# Design review: a minibinder for a CheX-like domain

The target is a chemotaxis phosphatase CheX-like domain-containing protein from Thermodesulfobacteriota.

Target sequence: MDLDLQKQIIDSTQAVFDTMLMMPLTPGMSLAEKVYEFKNSISGMLGFAGEIQGMLTIHCPQEVAFAITSALLGMDVDEVDADVKDTVGEMANMILGGIKDGFTEHGVEINLAVPTVLAGRSYRVSGMDDASWTTVPFYLDEGELLVELKLKAPK

Starting binder sequence: MRAARVRRDLDEVRGGEVIVVGNRSGDVKQFIKPEPLGDDDAVQVTVFDPRDISEDDEEFRRALRQ

Structure prediction before any mutation:
Amino acid sequence: MDLDLQKQIIDSTQAVFDTMLMMPLTPGMSLAEKVYEFKNSISGMLGFAGEIQGMLTIHCPQEVAFAITSALLGMDVDEVDADVKDTVGEMANMILGGIKDGFTEHGVEINLAVPTVLAGRSYRVSGMDDASWTTVPFYLDEGELLVELKLKAPK
Amino acid sequence: MRAARVRRDLDEVRGGEVIVVGNRSGDVKQFIKPEPLGDDDAVQVTVFDPRDISEDDEEFRRALRQ
Repeated sequence: MDLDLQKQIIDSTQAVFDTMLMMPLTPGMSLAEKVYEFKNSISGMLGFAGEIQGMLTIHCPQEVAFAITSALLGMDVDEVDADVKDTVGEMANMILGGIKDGFTEHGVEINLAVPTVLAGRSYRVSGMDDASWTTVPFYLDEGELLVELKLKAPK
Repeated sequence: MRAARVRRDLDEVRGGEVIVVGNRSGDVKQFIKPEPLGDDDAVQVTVFDPRDISEDDEEFRRALRQ
């Protein structure tokens, strides 16, 4: 497989922030170690399958999720509610949608599930630990969000 | 499917039960198990590839029948 996963994550995530949110976003270097634990955060998880299988996850500290929700809806946001959870789920949809388009350009087709959203003061997210994985941090004024892509070949 | 506008909230799932999350055509499925982590309000969520799960595993078979 000749896909550059870091580039796919960066290109899609920046495109979403540039076109849908008009928010500046700085990508960091992909992480050397997985991140499992989150506090005061919201995570969006979106599975996919087809010629490859996998999952995209976005992890947002709550202040980052508030800023994104405010930008998308044009209103003040200061607590986790249905709008914030909808926003994080839609961010996962839009980011993986862009990655799907990049995969299609390289001859790889996938279909997407629906997002699963988790918000809480303290939680862990794990699983599919035998998959190839790439996690890219992105920096905003409000904090740091993570976009993680896990892939497995068809069995 | 261009945009899945529906989302699944894990806050609403009682701990210890596996749920299946997929798309409308049924060609994408994931198994997700949220469960309490210790005595605090903390939660652990484990995501499973259905291809790694034995057909004999009753917990996962039950989730598929939903």

All structures and binding changes here come from computer predictions of the interface, not from measurements.

## 1. Arginine 51 to glutamine

If arginine 51 is changed to glutamine, the binder is predicted to bind about as well as the incumbent, here the starting design. The binder's loop residue Arg51 touches target Gln53 and Lys155 and hydrogen-bonds to the Ala153 backbone, but lies near the like-charged Lys152. Glutamine removes that repulsion, adds contact with target Pro154 and hydrogen-bonds to Lys155 instead, while binder Gln30 loses its bond to target Gly47. Gains and losses appear to cancel, and the incumbent stays.

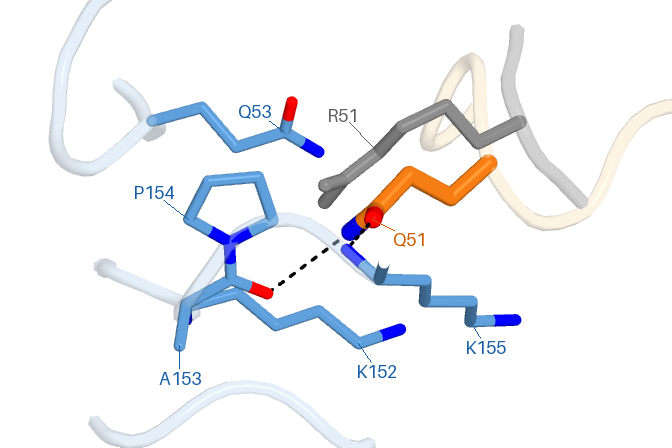
Arginine 51 (gray) to glutamine (orange), with target Gln53 and Lys152 through Lys155 in blue. Throughout, dashed lines are the polar contacts of just the one model drawn; some don't hold up in repeat predictions, and the text doesn't count them.

## 2. Valine 43 to alanine

The valine 43 to alanine candidate should, by prediction, bind less tightly than the incumbent. Binder Val43, in the fourth strand, forms backbone hydrogen bonds with target Ser122 and Arg124, whereas the candidate has no reliable placement. Alanine retains those backbone groups but favors strands less than valine does, which may loosen the pairing.

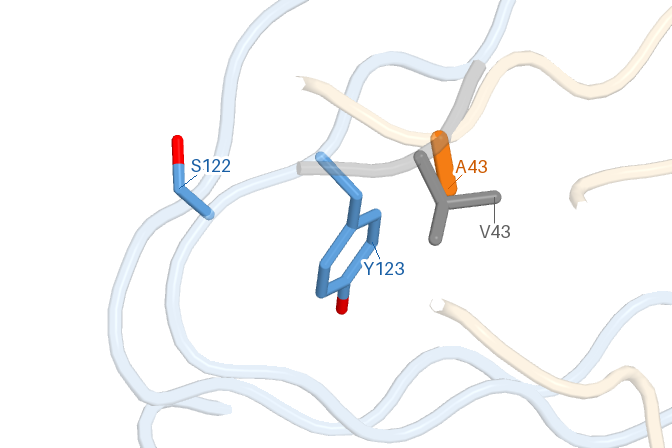
Valine 43 to alanine, beside target Ser122 and Tyr123.

## 3. Leucine 10 to proline

Assuming the binder acquires leucine 10 to proline, the complex is expected to be less stable. Binder Leu10, in the loop after the first strand, rests against target Thr116 and Leu118 and shares a backbone hydrogen bond with Val117. The candidate finds no convincing binding position. Proline lacks both leucine's reach and a backbone NH, and either loss could matter.

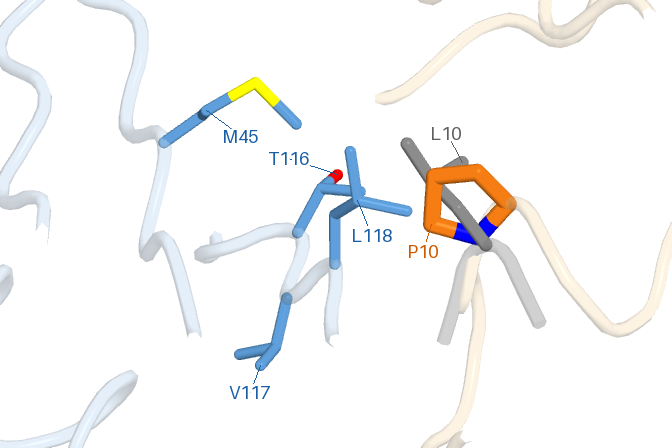
Leucine 10 to proline, with target Met45, Thr116, Val117 and Leu118.

## 4. Aspartate 11 to valine

With aspartate 11 to valine, predicted affinity is seemingly lower than the incumbent's. The binder's loop residue Asp11 forms a salt bridge with Lys85 on a target helix. Uncharged valine cannot supply that attraction, a plausible reason why this candidate's placement is uncertain.

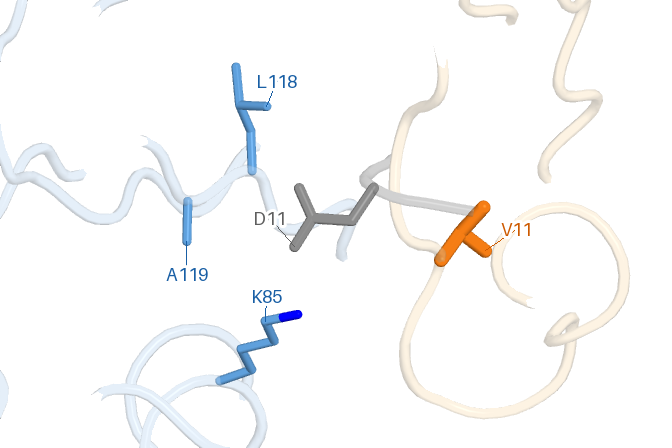
Aspartate 11 to valine, overlaid on the incumbent's pose near target Lys85, Leu118 and Ala119.

## 5. Isoleucine 32 to threonine

In the isoleucine 32 to threonine candidate, the computed association is weaker than in the incumbent. Binder Ile32, in the third strand, leans on target Thr116, and no dependable complex emerges without it. Threonine keeps the branched shape but is smaller and polar, so the contact probably needs nonpolar bulk.

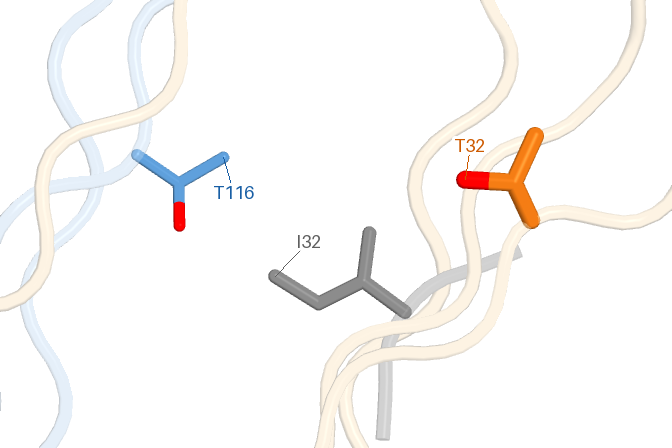
Isoleucine 32 to threonine, overlaid on the incumbent's pose beside target Thr116.

## 6. Leucine 10 to lysine

In the modelled complex, leucine 10 to lysine binds less favorably than the incumbent, and its orientation is unresolved. Unlike proline, lysine retains the backbone NH, yet it brings a charge to where leucine covers target Thr116 and Leu118. This suggests that the side chain itself matters.

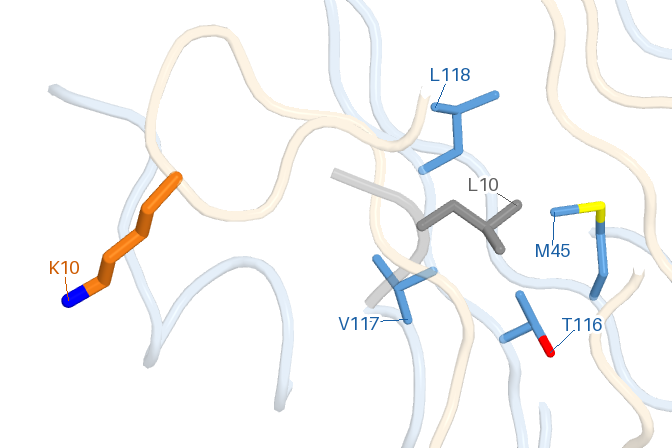
Leucine 10 to lysine, overlaid on the incumbent's pose with target Met45 and Thr116 through Leu118.

## 7. Aspartate 11 to tryptophan

If aspartate 11 becomes tryptophan, the binder is predicted to bind worse. The large ring offers ample surface but cannot replace the salt bridge to target Lys85, and no trustworthy arrangement results. Size apparently does not make up for charge.

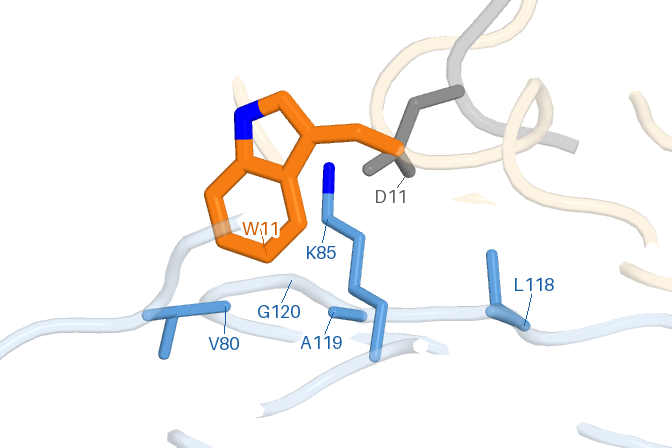
Aspartate 11 to tryptophan, among target Val80, Lys85, Leu118, Ala119 and Gly120.

## 8. Valine 43 to aspartate

The valine 43 to aspartate candidate is expected to hold the target less tightly than the incumbent. It does not dock with any certainty. Aspartate is a poor strand former, so like alanine it may undermine the backbone pairing with target Ser122 and Arg124.

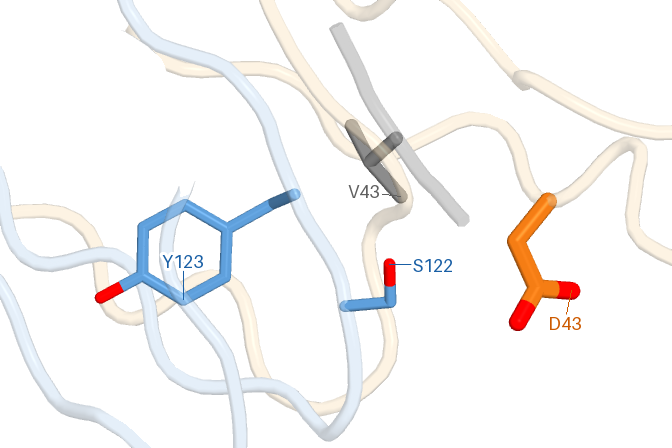
Valine 43 to aspartate, overlaid on the incumbent's pose by target Ser122 and Tyr123.

## 9. Valine 45 to threonine

Should the binder take on valine 45 to threonine, the predicted complex is less stable. Binder Val45 continues the fourth strand's backbone pairing, with target Arg124 and Ser126, and its side chain meets Leu118. The candidate's position is left in doubt. Threonine has nearly valine's shape and suits strands, so the likely cost is a hydroxyl against a hydrophobic partner.

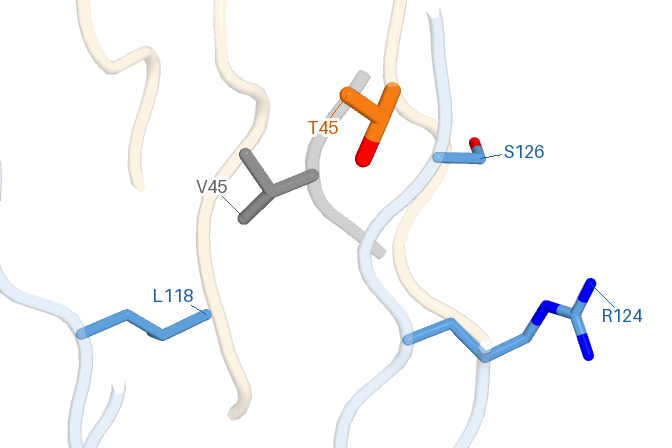
Valine 45 to threonine, overlaid on the incumbent's pose with target Leu118, Arg124 and Ser126.

## 10. Leucine 10 to glutamine

For leucine 10 to glutamine, computed affinity appears lower than the incumbent's, with no well-defined complex. Glutamine is neutral and close to leucine in size, but polar. Together with proline and lysine, it points to a need for a full hydrophobic side chain against target Thr116 and Leu118.

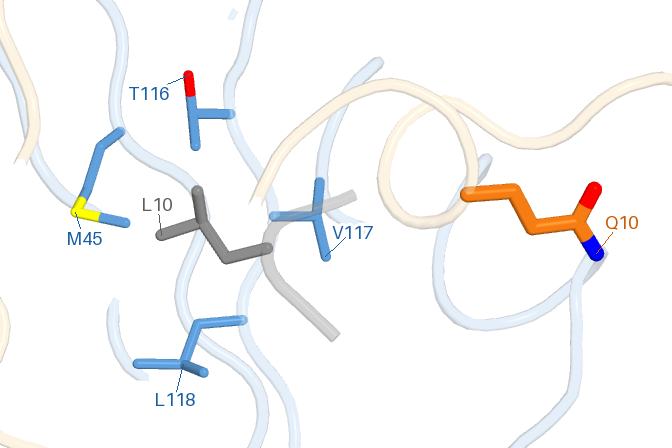
Leucine 10 to glutamine, overlaid on the incumbent's pose near target Met45 and Thr116 through Leu118.

## 11. Aspartate 11 to leucine

In the aspartate 11 to leucine candidate, predicted binding is weaker than in the incumbent, and the binder has no settled placement. Leucine resembles aspartate in outline but offers target Lys85 no counter-charge. Valine, tryptophan and leucine differ in shape and all fall short, which implicates the missing carboxylate.

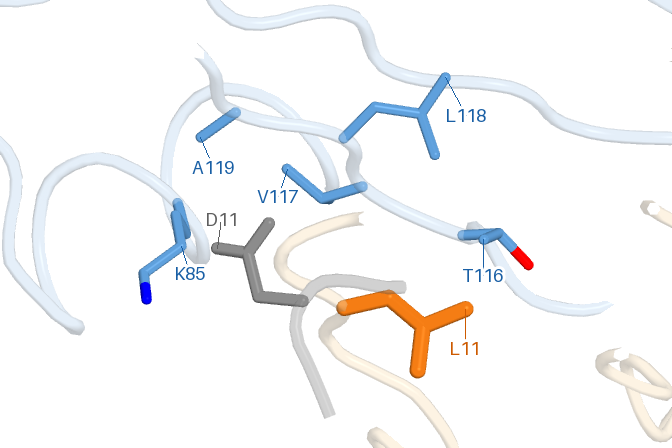
Aspartate 11 to leucine, with target Lys85 and Thr116 through Ala119.

## 12. Valine 43 to serine

As modelled, valine 43 to serine binds less favorably than the incumbent. The pairing with target Ser122 and Arg124 again gives way to an uncertain arrangement. Alanine, aspartate and serine all lack valine's branched hydrocarbon, which probably holds this strand in shape.

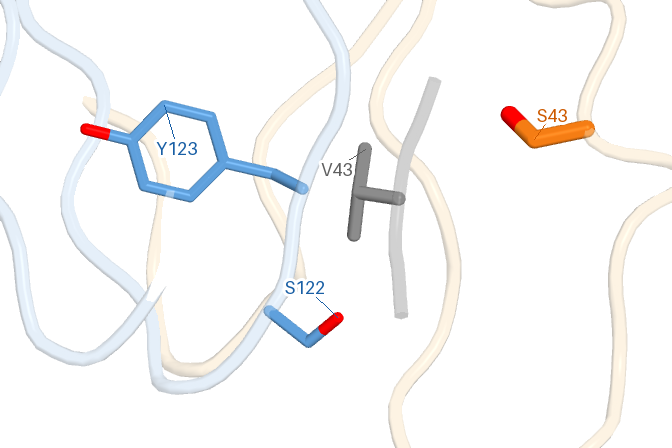
Valine 43 to serine, overlaid on the incumbent's pose beside target Ser122 and Tyr123.

## 13. Asparagine 23 to aspartate

If asparagine 23 is replaced by aspartate, the binder is predicted to bind better. The binder's loop residue Asn23 hydrogen-bonds to the backbone of target Leu112. Aspartate, which accepts hydrogen bonds but cannot donate them, engages target Asn111 instead, and binder Asp27 lets go of that residue.

The changes spread. Binder Lys29 takes over contact with target Phe48 from Val28, and binder Val21 leaves target Val114. Binder Met1 reaches target Glu90, while binder Val6 gains backbone pairing with target Pro115. The benefit may come from this wider resettling. The candidate becomes the incumbent.

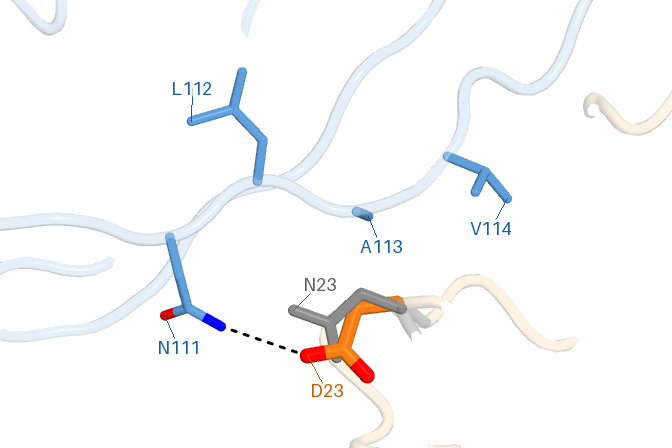
Asparagine 23 to aspartate, with target Asn111, Leu112, Ala113 and Val114.

## 14. Lysine 29 to tyrosine

The lysine 29 to tyrosine candidate should bind more tightly than the incumbent, according to the prediction. Binder Lys29, in the third strand, lies across target Phe48, Ala49, Asn111 and Ala113. Tyrosine trades Asn111 for Gly47, and its ring plausibly suits this largely nonpolar patch better than a charged chain does.

Binder Gln30 also reaches target Met128, and binder Arg51 bonds to the target's Pro154 backbone. The improvement comes despite losing the links from binder Asp23 to target Asn111 and from binder Asp52 to target Lys152, so neither looks essential. The substitution joins Asp23 in the new incumbent.

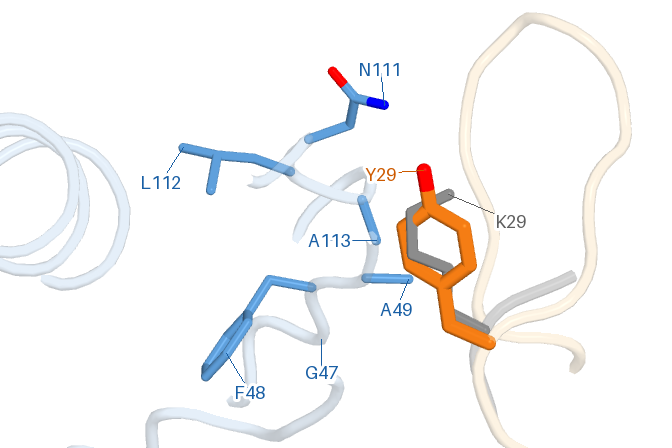
Lysine 29 to tyrosine, with target Gly47 through Ala49 and Asn111 through Ala113.

## 15. Valine 6 to threonine

Assuming the binder acquires valine 6 to threonine, the complex is predicted to be far less stable. Binder Val6, in the first strand, touches target Thr116 and pairs through its backbone with Pro115 and Val117. Threonine keeps the Thr116 and Val117 contacts but loses the bond to Pro115, and binder Tyr29 comes away from target Gly47, Phe48 and Ala49.

A new hydrogen bond from binder Gln44 to target Arg124 and a restored salt bridge from binder Asp52 to target Lys152 do not compensate. The added hydroxyl may disturb how the strand sits, with effects well beyond its own site. The incumbent stays.

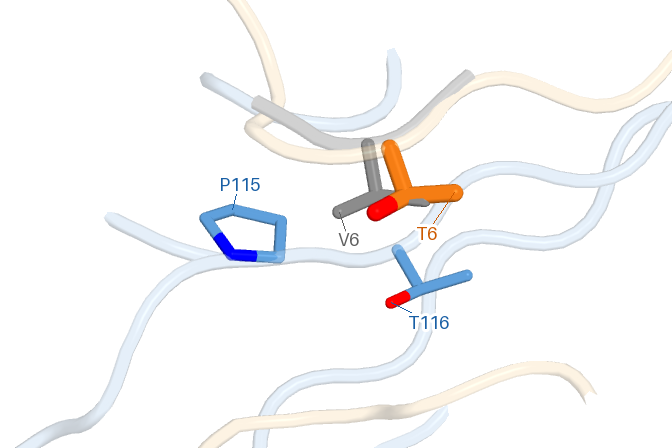
Valine 6 to threonine, beside target Pro115 and Thr116.

## 16. Proline 34 to isoleucine

With proline 34 to isoleucine, predicted affinity is seemingly higher than the incumbent's. Binder Pro34, in the third strand, has no lasting contact with the target, and isoleucine only grazes target Leu118. Binder Tyr29 and Gln30 meanwhile lose touch with target Gly47 and Met128, respectively. These contacts do not explain the gain, though isoleucine may support a more regular strand. The candidate becomes the incumbent.

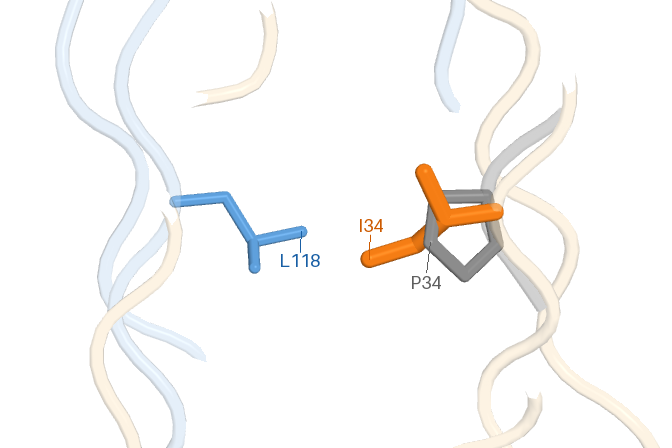
Proline 34 to isoleucine, near target Leu118.

## 17. Glycine 22 to tryptophan

In the glycine 22 to tryptophan candidate, the modelled association is weaker than in the incumbent. Binder Gly22, in the second strand, shares a backbone hydrogen bond with target Val114. Tryptophan loses it and merely brushes target Ala113.

Binder Tyr29 gains contact with target Gly47 and bonds to the Phe48 and Gly54 backbones. However, binder Val6, Arg8 and Ile19 lose their respective links to target Pro115, Leu118 and Thr116. The bulky ring probably prevents the close approach that glycine allows, and it is not kept.

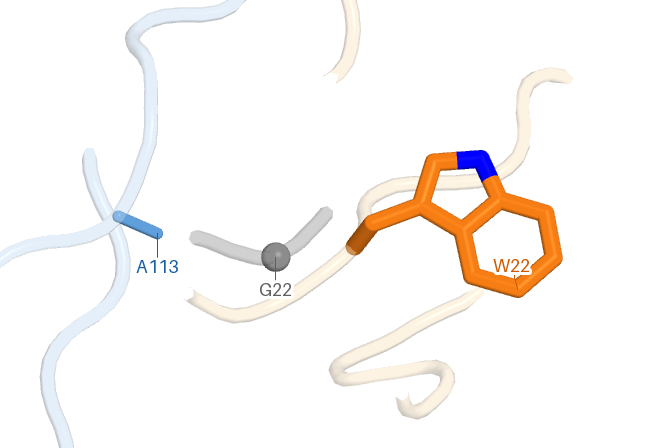
Glycine 22 to tryptophan, beside target Ala113.

## 18. Glycine 16 to aspartate

In the computed complex, glycine 16 to aspartate binds about as favorably as the incumbent. Neither residue makes a persistent target contact from this binder loop, which likely explains the tolerance. A new hydrogen bond from binder Gln44 to target Arg124 brings no clear benefit, and the incumbent stays.

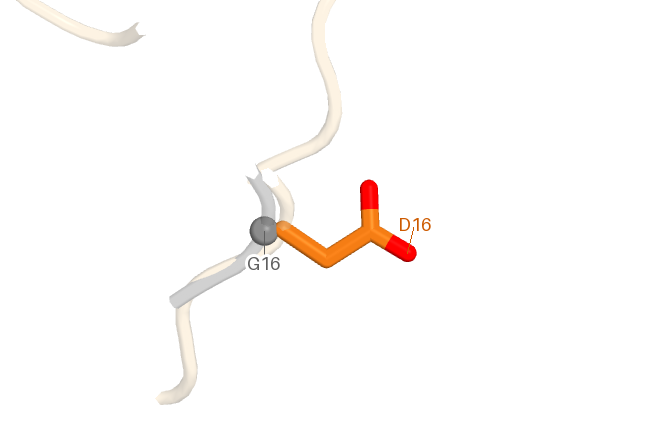
Glycine 16 to aspartate, with no target residue close enough to be drawn.

## 19. Arginine 51 to proline

If arginine 51 is changed to proline, the binder is predicted to bind worse. Binder Arg51 lies against target Lys155, whereas proline makes no sustained contact. The unfavorable approach to target Asp130 merely passes from binder Asp52 to Asp49. Glutamine preserved the Lys155 contact and was tolerated in the starting design, so reach or loop flexibility may matter more than charge. The incumbent stays.

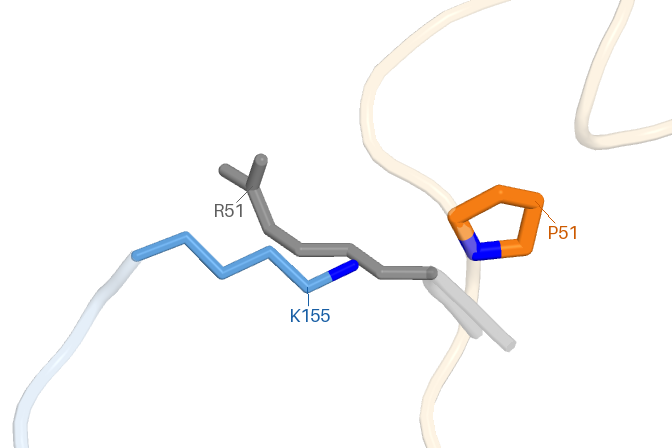
Arginine 51 to proline, near target Lys155.

## What the target wants from a binder

The best design is candidate 16, which combines asparagine 23 to aspartate, lysine 29 to tyrosine and proline 34 to isoleucine. It has a confidently modelled interface and is predicted to bind far better than the starting design.

Final binder sequence: MRAARVRRDLDEVRGGEVIVVGDRSGDVYQFIKIEPLGDDDAVQVTVFDPRDISEDDEEFRRALRQ

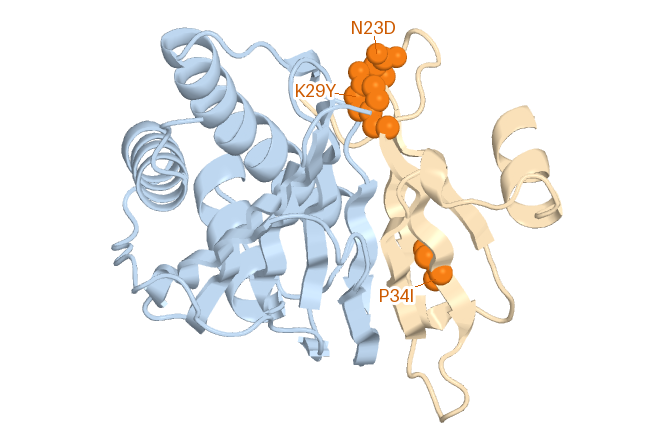
The whole final complex, with the target pale blue, the binder pale orange and side chains that differ from the start as orange spheres.

The predictions favor backbone pairing along two stretches of the target. Binder Val6, Arg8, Leu10 and Gly22 engage the stretch from Val114 to Ala119, while binder Val43, Val45 and Val47 follow Ser122 to Met128. Valine is preferred at binder positions 6, 43 and 45, and glycine over tryptophan at 22.

They also favor hydrophobic cover for the target's Thr116 and Leu118, supplied by binder Val6, Leu10, Ile32 and Val45, and an aromatic ring at binder position 29 against target Phe48, Ala49 and Ala113. Aspartate at binder position 23 and isoleucine at 34 help, apparently indirectly.

Complementary charges complete the modelled interface: binder Arg7 meets target Asp86, binder Asp11 and Asp41 meet target Arg121, and binder Asp49 meets target Lys152. The binder's first strand has shifted since the start, taking Asp11 away from target Lys85 and Leu10 toward target Leu118, Ala119 and Tyr123, so the early lessons at those positions come from a different arrangement.

The predictions argue against polar replacements at the hydrophobic contacts, even ones as conservative as threonine for valine, against nonpolar residues at binder position 11, and against proline at 10 or 51.